# Shaping a minibinder against polyhydroxyalkanoic acid synthase

The target is polyhydroxyalkanoic acid synthase from Pseudomonadota, possibly a single domain of it.

Target sequence: MADIDIRRPHSRSLKDARAAIERVAEHIAAKFDVEYGWNGDTMEFSRSGVDGHIAVTAKEVHVTATLGFLLMAIRGPIEREIHQYLDREFG

Starting binder sequence: SPELSEELRREARETRPLMHDILYYIGAPEEGFDPDDPDDVNSPEARAYRERLARRVSDEFERRLRAA

In silico complex, binder last:
């Protein structure tokens, strides 16, 4: 079971949704030194303490992640930040 | 078990830089927090919030060690 599991419906094309997720990933990688890469329309991301993926379709973005125990202690704040990034791109 | 305790301590050391960076950029729950604005990041509210979150993390770590 994933520790983070967020679905965000959107009205963008698949291409535009992928571009939006790439913009978020570039920003996150710059701030947190997180590695990411695409596998088809799913972005996989990892760093010590977090592993996950963002599946993009023409209808929704699905963020899933597993958190190490230290980050689990602040899962709520982390989820809030994820929602804010999604709001900025898809709101 | 000593092996589980050592693994928890190793995971904590490896995750701590990311946790520290996240705590620095996580805003207080109030709207309008800008992590690029030093006045927001250094405000008493932001510092207090980071200290509360850091205590949560420390308490969880200690809880896991006791259970190992």

All structures and binding outcomes described here are computed predictions, not measurements.

## The two helices facing the target

What happens if the binder's first helix takes L8F, E11R and Y25W together? L8 and E11 lie against target F69, E11 also hydrogen-bonding to its backbone, while Y25 rests on target K31 and F32. The calculation disfavors this design and finds no reliable placement for it. Losing the glutamate's hydrogen bond may contribute, but the three swaps cannot be separated here.

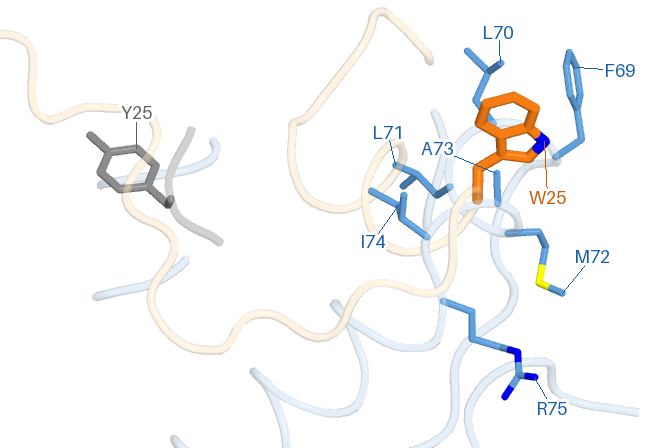
Y25W, with the variant laid onto the earlier pose and target F69 through R75 drawn; the old side chain is gray, the new one orange and the target's residues blue. Dashes in these pictures mark polar contacts in a single prediction; the text goes by what most predictions agree on, which may be fewer bonds.

How does V57W fare in the binder's third helix, where the valine touches target L70 and A73? The design is predicted to bind far more weakly, and its position on the target becomes uncertain. Valine probably fills a snug, nonpolar space that cannot accept tryptophan's double ring.

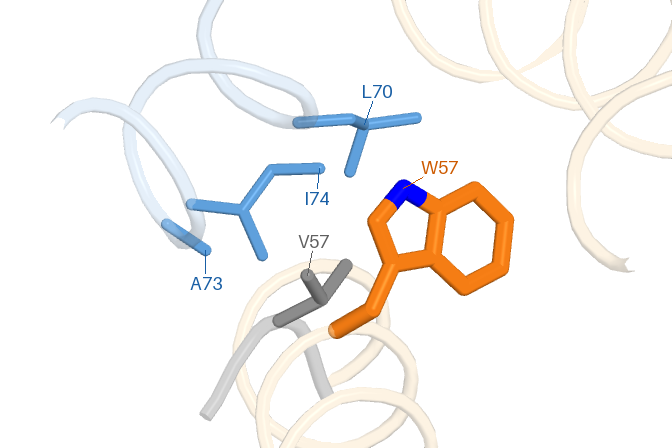
V57W beside target L70, A73 and I74.

What about reversing a charge in the first helix with D21R, where the aspartate lies against target F32? This swap is expected to help, and the design becomes the parent sequence, the one on which further swaps are made. The arginine keeps the F32 contact and adds a hydrogen bond to the backbone of target K31. Elsewhere, binder I26 gains target E81 and binder F61 loses target L70. Arginine's reach likely makes the new bond possible, and a positive charge may suit nearby target D33.

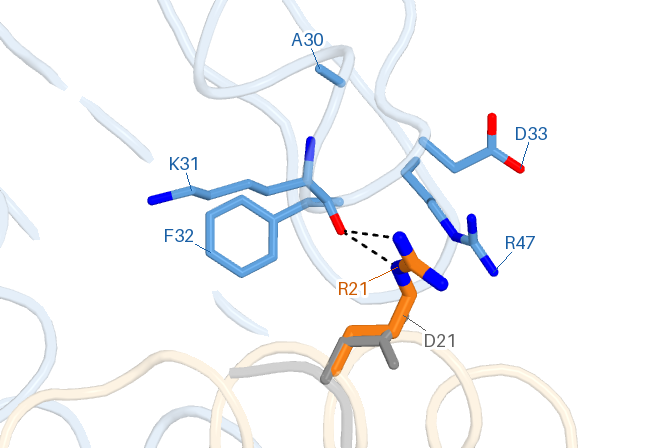
D21R with target A30, K31, F32, D33 and R47.

Suppose the binder takes L8Y, I22F and I26N: what follows? L8 touches target F69, I22 in the same helix meets target F32, L71 and I78, and I26 in the following loop meets target P77, I78 and E81. Weaker binding is predicted. Y8 stays on F69, while F22 trades L71 for target I74, P77 and E81. N26 hydrogen-bonds to E81 but leaves P77 and I78, and binder G27 loses its backbone bond to target R80. The new contacts may not repay what the loop gives up.

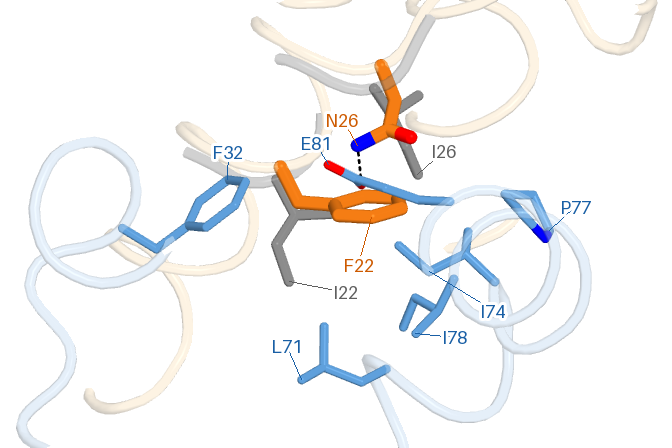
I22F and I26N among target F32, L71, I74, P77, I78 and E81.

## Around target F69 and K31

Do L4A, S5A and F61Y make a difference? Binder L4 and S5, early in the first helix, have no lasting contact with the target, and F61 in the third helix touches target F69. Predicted binding is about the same, so the parent sequence stays. Neither alanine engages the target, and Y61 reaches target L70 as well as F69. Tyrosine presumably does much the same aromatic job as phenylalanine.

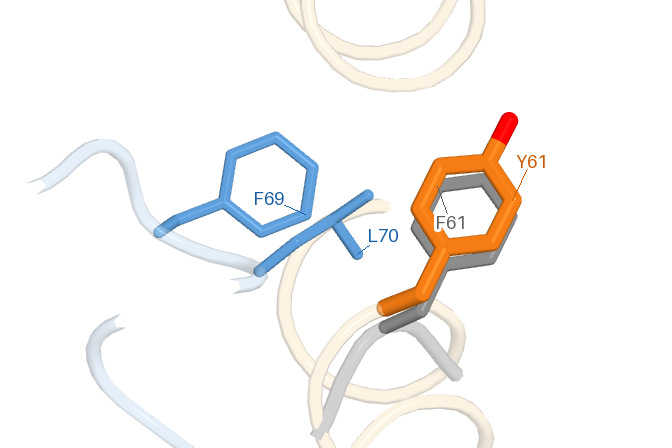
F61Y next to target F69 and L70.

What would you expect from E11K, Y49H and R64F? Binder E11 touches target F69 and bonds to its backbone; in the third helix, Y49 hydrogen-bonds to target R80 and R64 leans on F69. The calculation strongly disfavors the combination, leaving no dependable model of the complex. Altering two hydrogen-bonding residues at once is a plausible cause, though the ring at 64 could also matter.

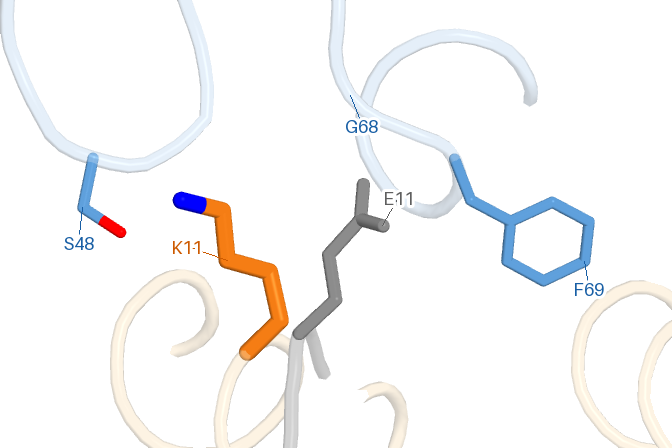
E11K near target S48, G68 and F69.

And if the swaps are A12K, Y25W and R64S? Binder A12, in the first helix, sits against target L70, Y25 against target K31 and F32, and R64 against target F69. This set is expected to hurt badly, and no trustworthy bound arrangement emerges. A long, charged lysine may fit poorly where alanine meets a leucine, but it cannot be blamed alone.

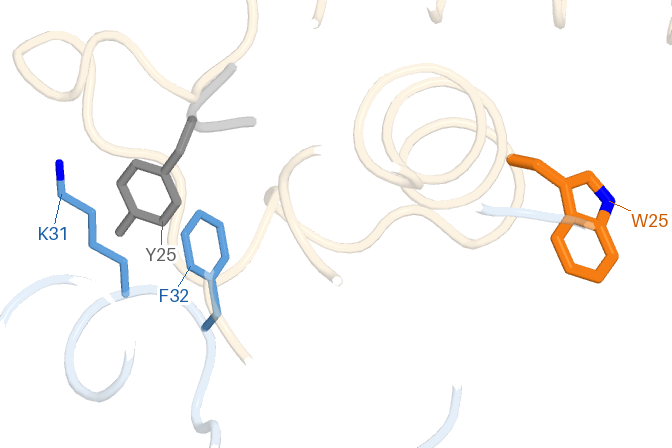
Y25W, with the variant laid onto the earlier pose, beside target K31 and F32.

How do S5A and F61Y behave in the company of D40S? Binder D40, in the second helix, has no steady target partner, nor does S5, while F61 touches target F69. The design is predicted to bind more tightly, and all three swaps enter the parent sequence. Y61 again adds target L70. Binder R21 gains target D33 and binder P35 gains target K31, while binder L18 loses target F32. Since S5A and F61Y change little alongside L4A, the difference presumably lies in adding D40S or keeping L4, though neither position binds the target directly.

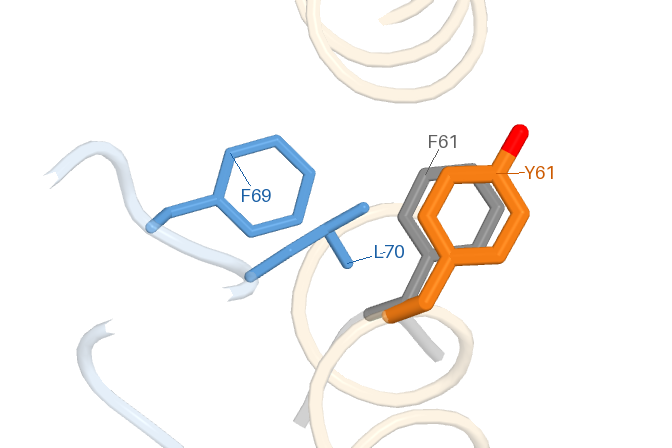
F61Y with target F69 and L70.

## The loop and the nonpolar center

Does it matter if the binder's loop loses a charge through E31Q, given that this glutamate has no regular contact with the target? The swap is disfavored by the calculation. The glutamine finds no partner either, but contacts shift elsewhere: binder E11, A12 and L18 lose packing against target F69, L70 and V50, respectively, while gains include a hydrogen bond from binder E14 to target S48. These contacts offer no clear explanation.

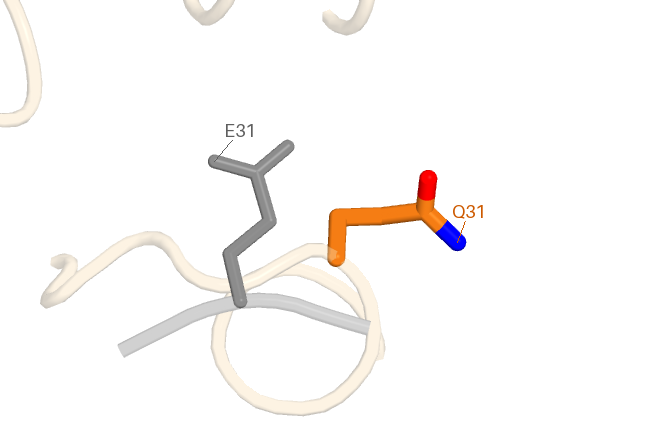
E31Q, with the old binder laid onto the new pose and no target residue near enough to draw.

What comes of T15I, M19F and R64A? In the binder's first helix, T15 touches target G49, L70 and L71, and M19 touches target L70, L71 and I74; binder R64 lies on target F69. Much weaker binding is predicted. All three positions keep their partners, with I15 adding target S48 and A64 adding L70. However, binder E11 loses its bond to the F69 backbone, and binder A12 and L18 leave target L70 and V50. The bulkier side chains may nudge the first helix out of place.

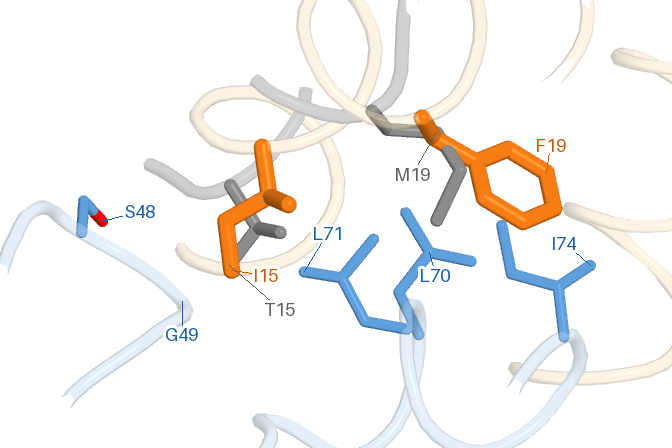
T15I and M19F facing target S48, G49, L70, L71 and I74.

How is V57Q received in the third helix, where the valine now touches target L70 and I74? It is expected to hurt greatly, and the binder can no longer be placed with confidence. Glutamine would probably bury a polar amide among hydrocarbon side chains. Taken with V57W, this suggests a site that needs something both compact and nonpolar.

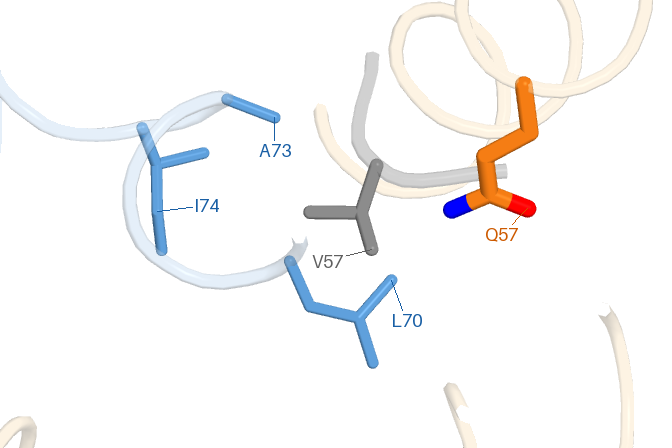
V57Q, with the variant laid onto the earlier pose, near target L70, A73 and I74.

What does Y25W do by itself, at the end of the first helix where tyrosine rests on target K31 and F32? The design is predicted to bind more weakly. Tryptophan keeps both contacts and even hydrogen-bonds to the K31 backbone, and binder L18 regains F32. Yet binder R21 loses target D33, and binder P35 loses K31. The larger ring seems to win its bond at its neighbors' expense.

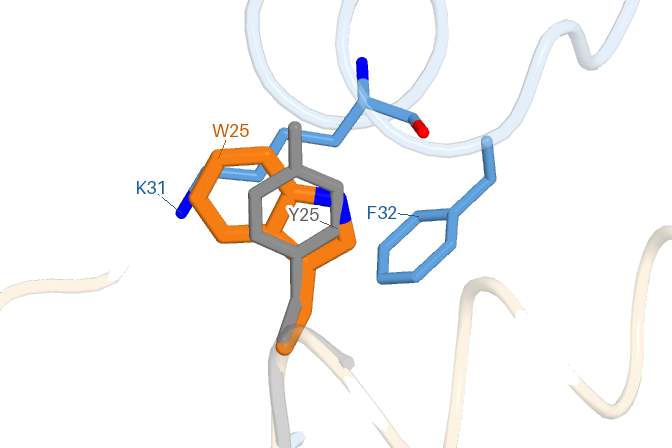
Y25W against target K31 and F32.

Where do M19I, H20D and A28P lead? Binder M19 spans target L70, L71 and I74, its neighbor H20 has no stable target contact, and A28 in the loop only grazes target R80. The calculation favors this design, which becomes the parent sequence. I19 touches only L70, D20 stays free of the target, and P28 still just brushes R80. Binder L18 gains target F32 and binder R56 gains I74, while binder A12 and T15 lose L70 and binder I22 loses target I78. Proline may stiffen the loop, or isoleucine may fit more neatly, but the contacts do not settle which swap helps.

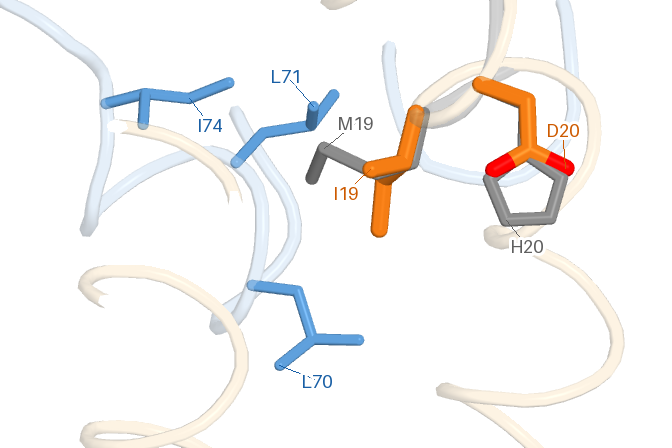
M19I and H20D with target L70, L71 and I74.

## The center and its flanks

What if Y61F removes the hydroxyl from the third-helix tyrosine that touches target F69 and L70? The calculation is essentially indifferent, and the parent sequence keeps Y61. Phenylalanine holds both contacts, while binder I22 and I26 pick up target I78 and P77. The hydroxyl appears dispensable, which also argues against crediting F61Y for the earlier gain.

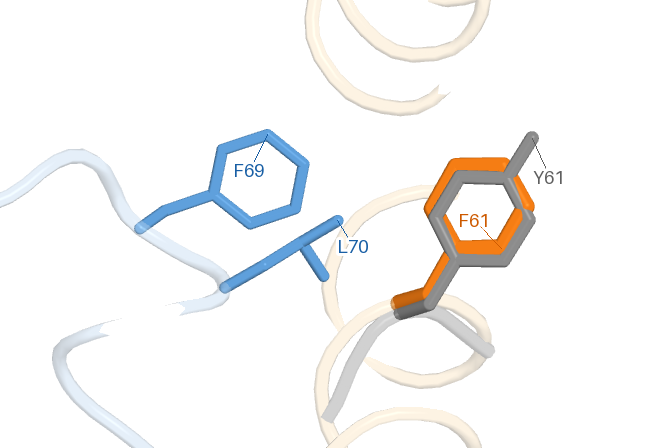
Y61F beside target F69 and L70.

How does I19M fare when joined by D36E and R64H? Binder I19 touches target L70, D36 in the loop forms a salt bridge with target K31, and R64 lies on target F69. Together these swaps are expected to hurt. Methionine recovers target L71 and I74, E36 keeps the bridge and adds a hydrogen bond to target H27, and H64 stays on F69. Meanwhile binder R21, P35 and R56 lose target D33, K31 and I74, respectively. Those losses may outweigh the gains, although no single swap is isolated.

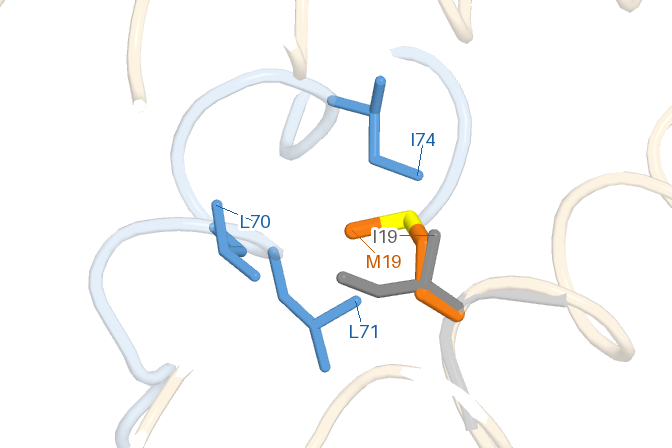
I19M facing target L70, L71 and I74.

What is the effect of L8H, R21K and L23V, all in the first helix? L8 touches target F69, and L23 now has no consistent partner. R21 bonds to the backbone of target K31 and touches target F32 and D33, close to the like charge of target R47. The calculation disfavors this design. H8 remains on F69 and V23 skims target I74, but K21 keeps only F32, and binder P35 loses K31. Positive charge alone may not replace arginine's broad hydrogen-bonding tip, though the other swaps could share the blame.

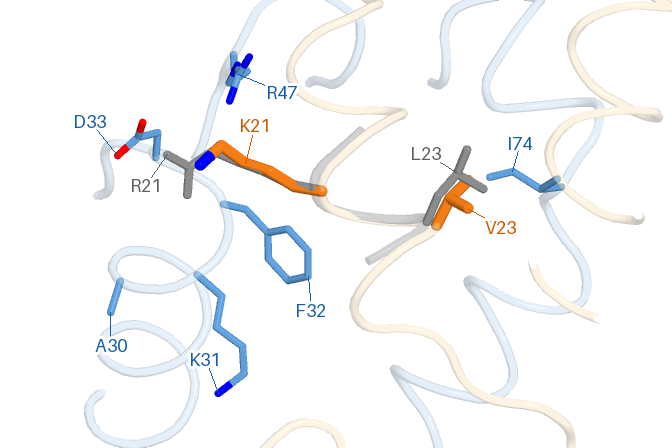
R21K and L23V with target A30, K31, F32, D33, R47 and I74.

And how does the same exchange play out in the third helix as R64K, where arginine lies along target F69? Predicted binding hardly moves, and the parent sequence keeps R64. Lysine maintains the contact, and binder I22 and I26 gain target I78 and P77. The ring of F69 is probably content with either long, positively charged side chain.

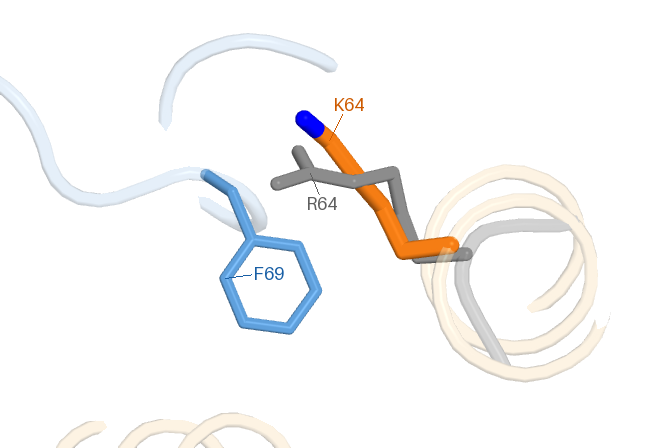
R64K next to target F69.

## The whole interface

The best design carries S5A, M19I, H20D, D21R, A28P, D40S and F61Y. It is predicted to bind far more tightly than the starting binder, and its interface is modelled with confidence.

Final binder sequence: SPELAEELRREARETRPLIDRILYYIGPPEEGFDPDDPDSVNSPEARAYRERLARRVSDEYERRLRAA

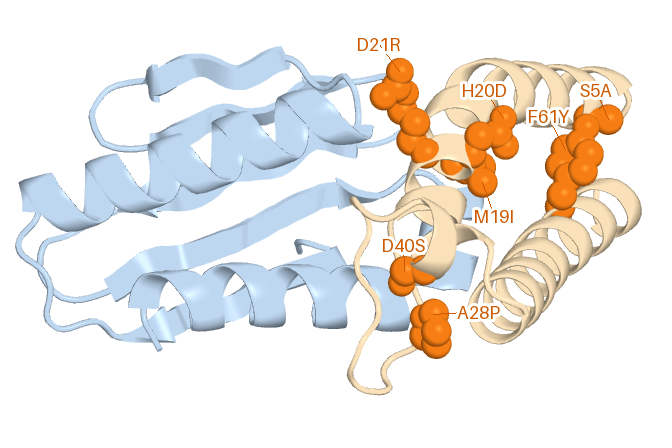
The final complex, with the target pale blue, the binder pale orange and side chains that differ from the start as orange spheres.

So what does this target want? The predictions favor nonpolar cover for target F69, L70 and I74, supplied by binder L8, I19, L53, V57 and an aromatic ring at 61. Position 57 is the clearest case, with compact valine strongly preferred to tryptophan or glutamine. Position 61 accepts tyrosine or phenylalanine, and 64 accepts arginine or lysine. Isoleucine is favored at 19, though only ever tested alongside other swaps.

Around target F32, the favored design gathers binder L18, R21, I22 and Y25, with I26 on nearby target I78. Arginine at 21 is the one swap predicted to help by itself, probably through its bond to the target K31 backbone. Polar links complete the modelled interface: binder E11 to the target F69 backbone, binder D36 to target K31, and binder Y49 and the G27 backbone to target R80.

The predictions argue against tryptophan at binder position 25, glutamine at 31, and the tested combinations that replace E11 or enlarge 12, 15 or 22. They favor side chains that fit while preserving their neighbors' contacts over larger ones that simply touch more of the target.